Substitutions in a nanobody against a DUF4288 domain-containing protein

The target is a DUF4288 domain-containing protein from Bacteroidota.

Target sequence: MTKLPEGMNWYLAKLVYQIVTGEGRHMPQFDIQYRLIRAEDTSWALEKAQILGKMGETSFSNVKNELVRWKFLAVEDISRIASLDDGEQVYGQIVEPGDPGEYVAMTRAKARRILEARAIGE

Starting nanobody, numbered sequentially along the chain: EVQLVESGGGLVQAGGSLRLFCAASGFTLGDYYIAWLRQAPGKRREWVALIKTDGSTAYADSVKDRFTISRDNAKNTVSLQMNSLKPEDTAIYFCARFTVYDLELWGQGTQVTVSS

In silico complex, binder last:
């Protein structure tokens, strides 16, 4: 882990991009990126996050010669990280899904995949 | 010995235009992302315009269609053309060098004052 200079804080920024392919006939995709930011305060951390978001805009042509673009939408969240130590929380979110039973099932399925992958790769 | 120097600031009436310049020494501007930022008295520093290494540009919503950032690689300068200026554009304007992973380098700033 990189040491933090005196007077600086760590922030976690949530950047959201929309991925647009071709003439927009494709279902839009979204890329959610979490970035660690060093800054003296939250105001500057937010400004740096906005700059980073704009810097991350990119485009390329896919194999069908369609232009694929990452369009920066916003910094959706920014929060100070009090400590980067073992077991410290760096991100939290409360959600209220439309189908809680499906949410629980999906969560358990994702967790099971992690455990199965570790057992195979040990 | 690496530095950025802003110039071109001054007093202008609302509706007027002004062109700022940012000159780099000790490095090639075209190898970096260059941004203009501004800070009005008692307000937070905010980004204004960005030019990327490939020449593409981005603007804050508050200045879009009024301000234009451009780069002159031969002179190793970046400029900010500011049209249709408003009193709320009054600020110290800074140019800054950025990379995706790297240290911020700032100039000393140039004052722009827009009178009613």

All structures here are computed, and the effect of each substitution is inferred from a prediction of the interface rather than measured.

The first mutant, Leu50Tyr + Val100Ala + Glu104Leu, underperforms the starting nanobody in silico. In that parent, Leu50 of CDR2 rests against target Lys54 and Met55, while in CDR3 Val100 grazes target Leu52 and Glu104 makes a hydrogen bond to target Trp44 and a salt bridge to Lys48. Leucine can make neither polar interaction, and tyrosine needs more room than leucine. The mutant cannot be placed reliably on the target, so the cause is uncertain, and the parent stays.

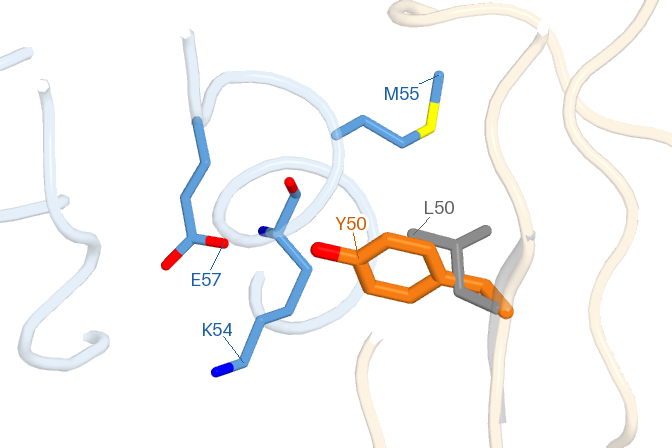
Leu50Tyr near target Lys54, Met55 and Glu57, with the mutant laid onto the parent's pose; the old side chain is gray, the new one orange and the target's residues blue. These views use one predicted model apiece and draw its polar contacts as dashes; the discussion ignores those that don't recur across predictions.

With Ile51Phe + Phe98Trp + Glu104Asp, the modelled interaction gets stronger. Phe98 in CDR3 lies against Ile51 and Met55 of a target helix, and the broader tryptophan keeps both while also reaching Lys48 and Leu52. The shorter Asp104 gives up the contacts with target Trp44 and Lys48, and binder Lys52 loses its hydrogen bond to the backbone of target Glu57. The binder's own position 51, in CDR2, makes no steady contact before or after. Wider coverage of the hydrophobic helix face plausibly outweighs the polar losses, though no substitution is isolated here. All three pass into the new parent.

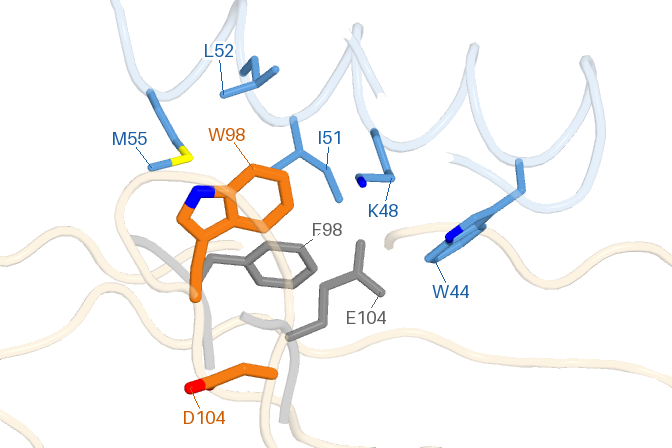
Phe98Trp and Glu104Asp with target Trp44, Lys48, Ile51, Leu52 and Met55.

Lys52Arg is expected to hurt. The parent's Lys52, in CDR2, hydrogen-bonds to the backbone of target Lys54 and leans on Met55. Arginine keeps the charge but ends in a wider, flat group that may fit poorly in this parent's surroundings. With no dependable pose to check that against, it remains a guess. Lysine is retained.

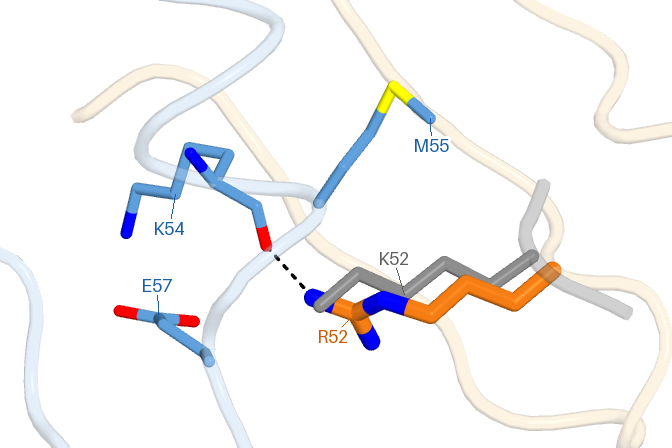
Lys52Arg beside target Lys54, Met55 and Glu57.

For Leu50Trp + Trp98Ile, the predicted effect is strongly negative. Binder Leu50 touches target Met55, and Trp98 spans Lys48, Ile51, Leu52 and Met55. The mutant has no well-defined placement and is dropped. Both new residues are hydrophobic, so shape is the likelier problem: isoleucine cannot cover what a tryptophan ring does, and moving the bulk to position 50 apparently does not compensate.

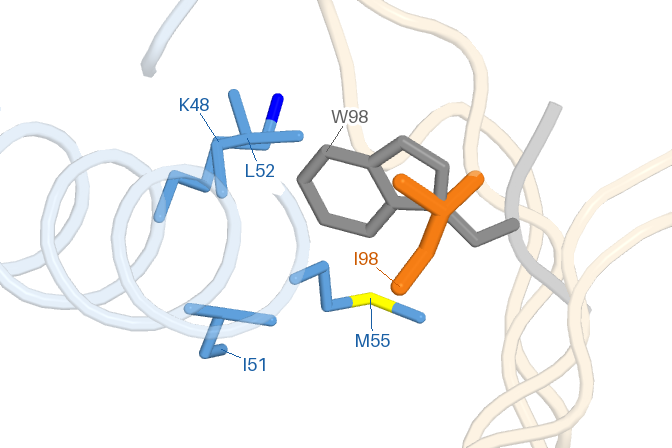
Trp98Ile with target Lys48, Ile51, Leu52 and Met55.

Lys52Phe is predicted to be harmful. A phenyl ring could in principle pack against target Met55 as the lysine's carbon chain does, but it has no charge and cannot donate the hydrogen bond to the Lys54 backbone. That suggests the polar tip matters, although the mutant's pose is too uncertain to show it. The parent is unchanged.

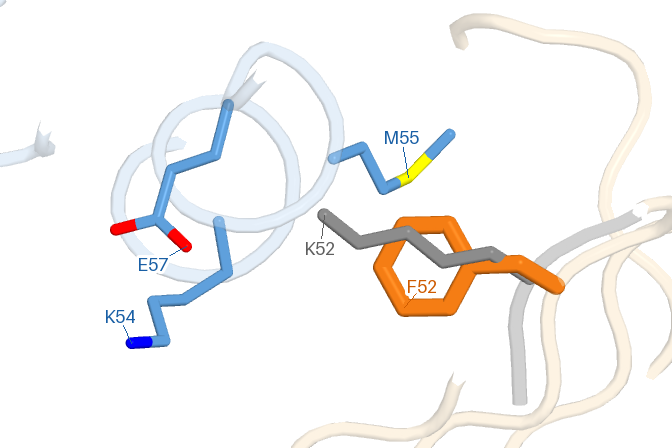
Lys52Phe next to target Lys54, Met55 and Glu57.

Trp98Tyr underperforms in silico. Tyrosine still sits on target Ile51, Leu52 and Met55, but no longer reaches Lys48. Elsewhere, binder Leu50 picks up target Lys54, and binder Lys52 regains its hydrogen bond to the Glu57 backbone, yet these gains do not make up the difference. This single substitution shows that tryptophan is preferred over a smaller aromatic, probably for its larger nonpolar surface, and Trp98 stays.

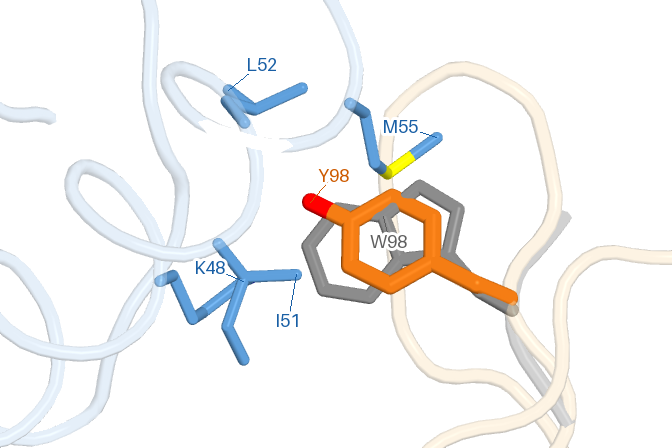
Trp98Tyr against target Lys48, Ile51, Leu52 and Met55.

Leu50Arg + Tyr59Pro makes the modelled interaction much weaker. The first substitution puts a charge where leucine meets target Met55, close to the positive Lys54. The second replaces a CDR2 tyrosine that only brushes Lys54, but proline also restricts the backbone and removes its amide hydrogen. Either could be responsible, no convincing complex emerges, and neither is kept.

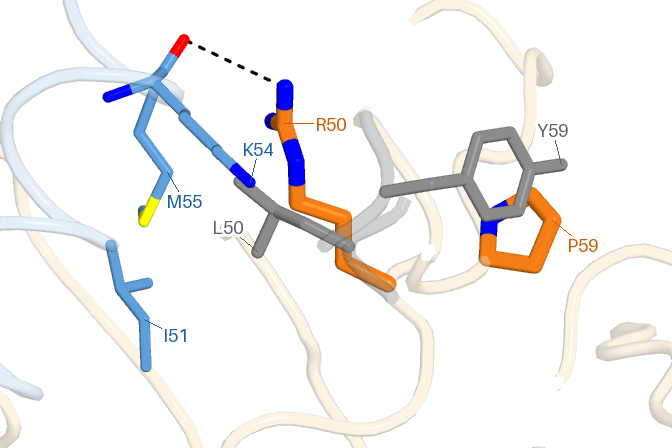
Leu50Arg and Tyr59Pro with target Ile51, Lys54 and Met55.

The predicted effect of Lys52Glu + Leu103Met is negative. In CDR3, methionine lies against target Trp44 just as leucine does. The visible loss is at binder position 52, where glutamate cannot donate the hydrogen bond to the Lys54 backbone and is left only skimming Lys54 and Met55. It also brings a negative charge near target Glu57. That makes it the likelier culprit, and the pair is set aside.

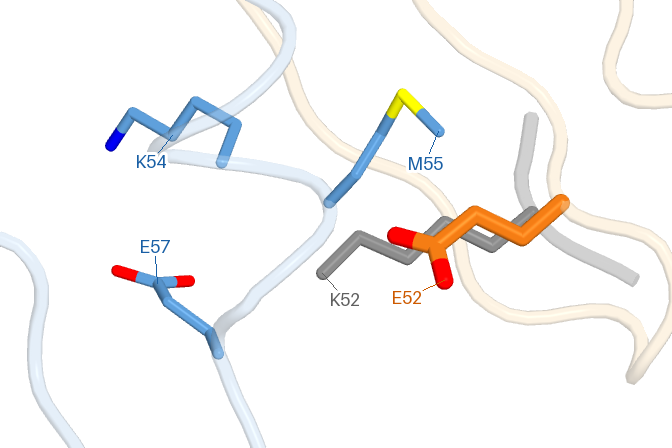
Lys52Glu near target Lys54, Met55 and Glu57.

Tyr101Arg is predicted to be harmless, with no clear benefit either. Tyrosine and arginine at this CDR3 position both make only glancing contact with target Lys48, which may be why so large a chemical change matters so little. Binder Lys52 recovers the hydrogen bond to the Glu57 backbone, again without an overall gain. The parent keeps Tyr101.

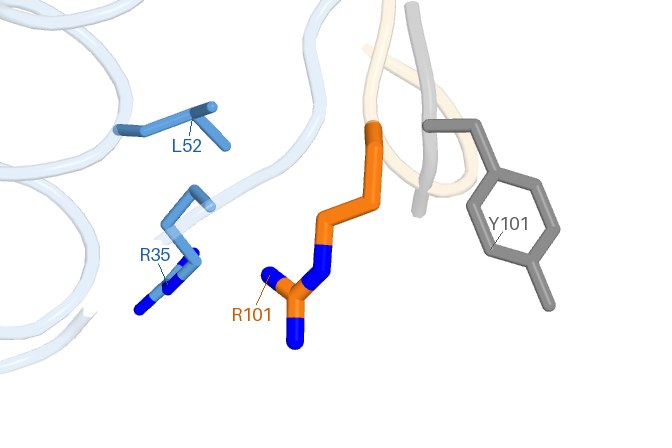
Tyr101Arg with target Arg35 and Leu52.

Leu50Glu + Lys52Asp is expected to hurt badly. Both parent residues pack against target Met55, and Lys52 also bonds to the Lys54 backbone. The positive side chain of target Lys54 might seem to invite acids, but carboxylates are poor partners for a methionine, a backbone carbonyl or the nearby Glu57. That reading rests on chemistry, since the mutant finds no reliable pose. It is not carried forward.

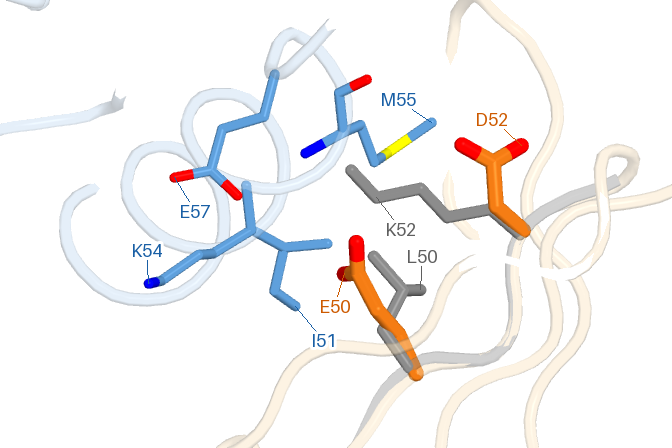
Lys52Asp and Leu50Glu with target Ile51, Lys54, Met55 and Glu57, the mutant laid onto the parent's pose.

Tyr33Thr + Leu50Tyr falls far short of the parent in silico. Tyr33, in CDR1, and Leu50 both contact target Met55, and the mutant shrinks one while enlarging the other. Its placement is uncertain, and the two effects cannot be separated. Still, every mutant so far with an aromatic ring at position 50 has done worse, which hints at limited room there. The parent stands.

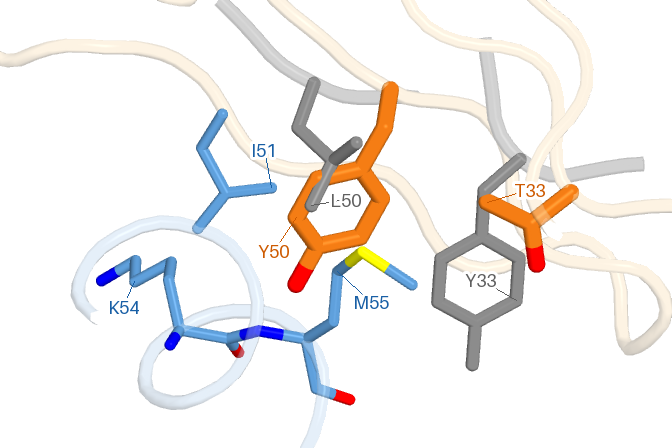
Leu50Tyr and Tyr33Thr with target Ile51, Lys54 and Met55.

Leu50Phe + Ala58Gln + Trp98Phe is predicted to be harmful. It again puts a ring at position 50, lengthens the small CDR2 residue that sits against target Lys54, and restores the phenylalanine that covered less of the helix in the starting design. Crowding around target Lys54 and Met55, together with thinner packing at position 98, would account for this, but there is no trustworthy pose to confirm it. All three are discarded.

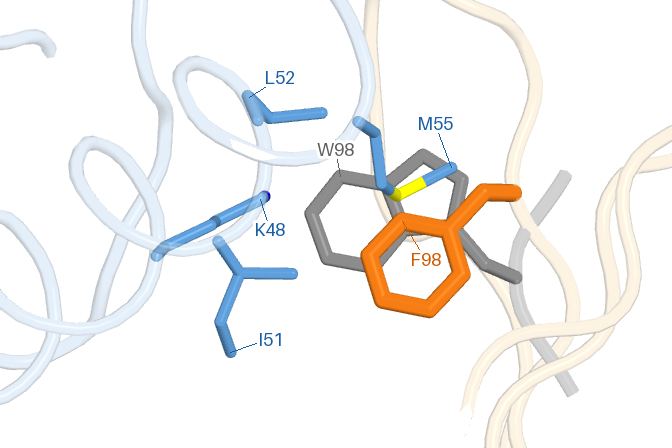
Trp98Phe with target Lys48, Ile51, Leu52 and Met55.

Tyr33Gly is expected to help. The tyrosine rests on target Met55, whereas glycine hardly reaches it, and binder Ala58 also loses its contact with target Lys54. In exchange, binder Lys52 forms a salt bridge with Glu57, in a target loop just beyond the helix. Removing the ring may let the lysine, or the whole nanobody, settle into a better position, so a residue that touches the target is not necessarily an asset. This mutant becomes the parent.

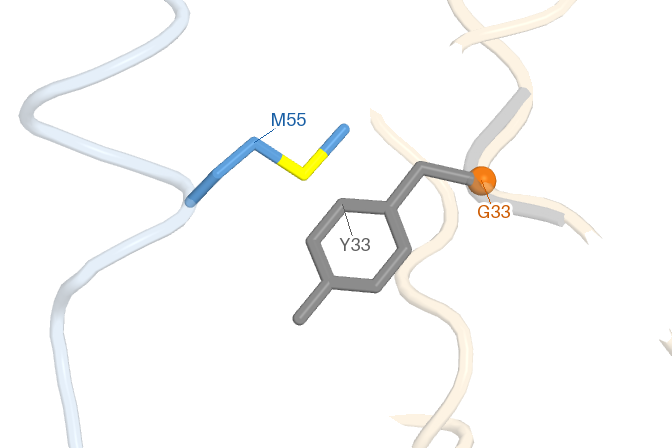
Tyr33Gly beside target Met55.

With Leu50Lys + Trp98Val, the modelled interaction gets far weaker. In the new parent, Leu50 lies against target Ile51, Lys54 and Met55, and Trp98 against Ile51, Leu52 and Met55, so they grip the same hydrophobic patch. Lysine brings a charge to that patch, and valine is probably too short to cover it. The mutant has no settled pose and is left behind.

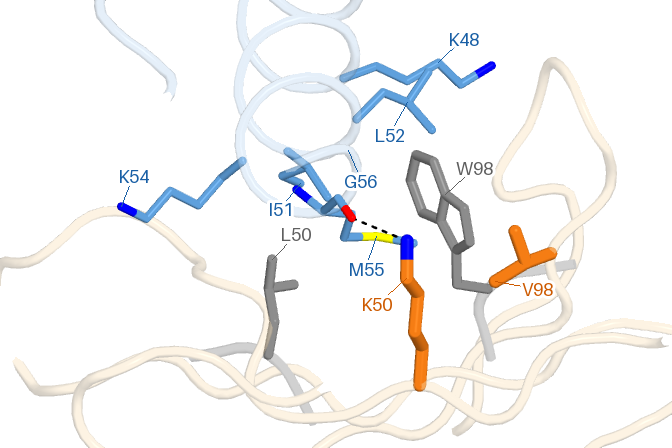
Trp98Val and Leu50Lys with target Lys48, Ile51, Leu52, Lys54, Met55 and Gly56.

Asp102Trp has a negative predicted effect. The parent's Asp102, in CDR3, forms salt bridges with target Arg38 and Lys48, while tryptophan makes no lasting contact. A small acid suits this basic spot, and the loss may reflect the missing charge, the added bulk or both. Aspartate stays.

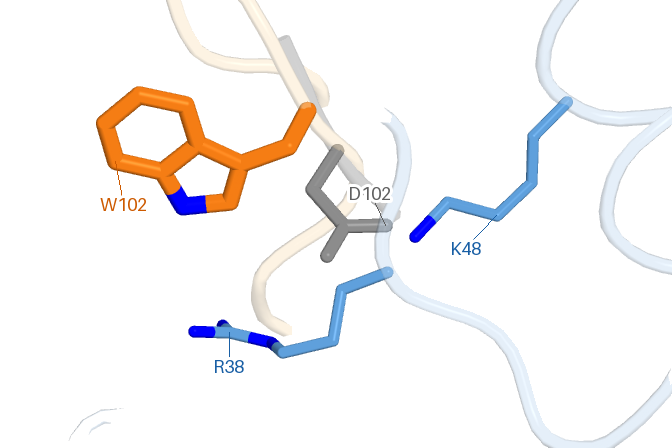
Asp102Trp near target Arg38 and Lys48.

Lys52Asp on its own is predicted to be very harmful. Binder Lys52 now bonds to the backbone of target Lys54, packs on Met55 and pairs with Glu57. Aspartate is short, cannot donate that hydrogen bond and would repel Glu57. Although the mutant cannot be positioned with confidence, the result agrees with the earlier acidic substitutions here, and the parent is kept.

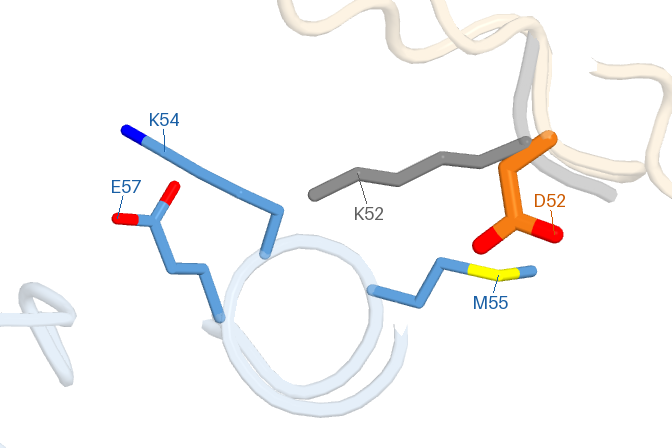
Lys52Asp with target Lys54, Met55 and Glu57.

Tyr101His + Asp102Ala + Leu103Phe performs about as well as the parent in silico. Histidine, like tyrosine, only brushes target Arg35 and Leu52. Alanine gives up the salt bridges to Arg38 and Lys48, and at position 103 the contact shifts from target Trp44 to Ile51. Those salt bridges are evidently dispensable in this combination, perhaps because the new packing offsets them, or because bulk was the main problem with Trp102. Nothing is carried forward.

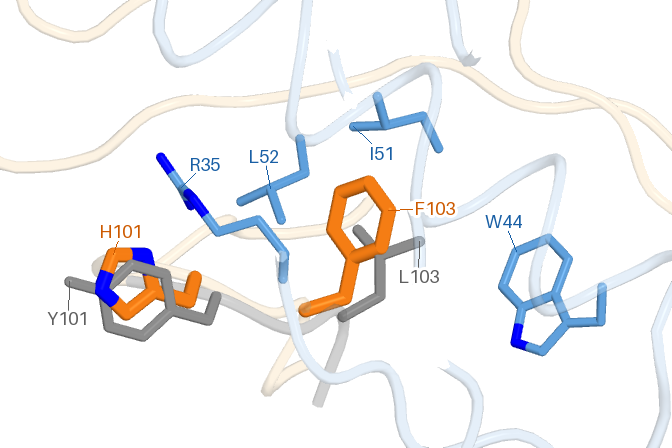
Leu103Phe and Tyr101His with target Arg35, Trp44, Ile51 and Leu52.

Leu50Met + Trp98Gln is expected to hurt. Methionine reproduces leucine's contacts with target Ile51, Lys54 and Met55, but glutamine holds only Met55, letting go of Ile51 and Leu52. Binder Leu103 gains a contact with target Ile51, which is not enough. The likeliest cause is the smaller, polar side chain at position 98 leaving the hydrophobic patch poorly covered. The parent remains.

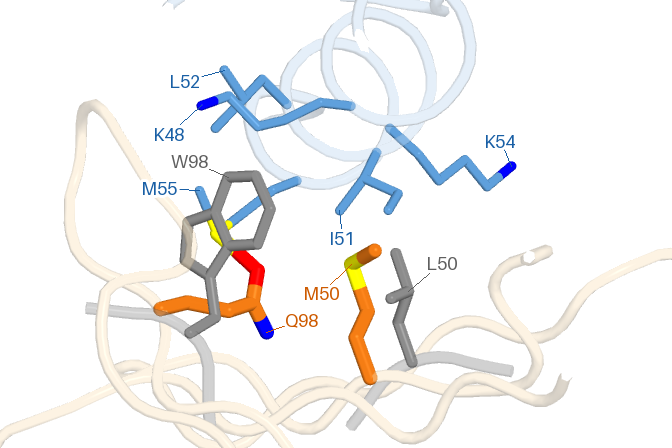
Leu50Met and Trp98Gln with target Lys48, Ile51, Leu52, Lys54 and Met55.

Lys52Arg + Thr99Arg outperforms the parent in silico. Arg52 does what lysine did, bonding to the backbone of target Lys54, packing on Met55 and pairing with Glu57. Position 99 in CDR3 has no steady contact as either residue, though nearby Tyr101 now packs against target Leu52. Lys52Arg alone was unfavorable while Tyr33 was present, so Gly33 may have made room for it, or Arg99 may help indirectly by shaping CDR3. The contacts do not decide between these, and both substitutions are kept.

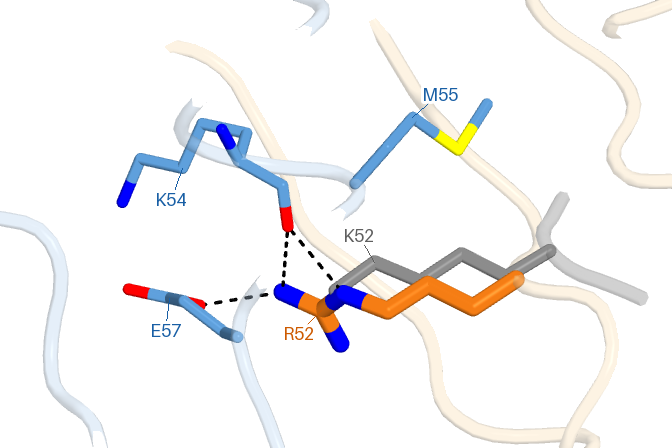
Lys52Arg with target Lys54, Met55 and Glu57.

That mutant is the best design of the run, carrying Tyr33Gly + Ile51Phe + Lys52Arg + Phe98Trp + Thr99Arg + Glu104Asp. Its modelled interaction is far stronger than that of the starting nanobody, although the predicted interface is only moderately confident.

Final sequence: EVQLVESGGGLVQAGGSLRLFCAASGFTLGDYGIAWLRQAPGKRREWVALFRTDGSTAYADSVKDRFTISRDNAKNTVSLQMNSLKPEDTAIYFCARWRVYDLDLWGQGTQVTVSS

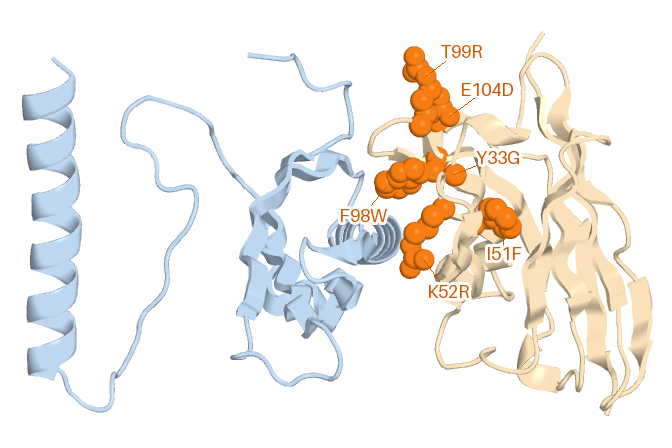
The whole final complex, with the target pale blue, the binder pale orange and the side chains that differ from the start as orange spheres.

The predictions favor a binder that covers the target's helical patch of Ile51, Leu52 and Met55 with a large aromatic at position 98, where tryptophan is the best residue tried, supported by leucine at 50. Rings and charges at 50 appear only in poorer mutants, though always alongside other substitutions. Position 52 calls for a long, positive hydrogen-bond donor that can reach the Lys54 backbone and Glu57, with lysine or arginine preferred according to context. At 33, glycine is favored over tyrosine.

The rest of the modelled interface leans on the binder's framework, which was not varied at these positions: Leu37, Arg45 and Trp106 gather on target Trp44, joined by Leu103 of CDR3, while Arg44 hydrogen-bonds to target Ser43, and Trp47 bonds through backbone to Glu47 and packs on Ile51 and Lys54. Aspartate at 102 suits target Lys48 without being essential, and position 101 is tolerant. The predictions argue against smaller or polar residues at 98, acids or phenylalanine at 52, and tryptophan at 102.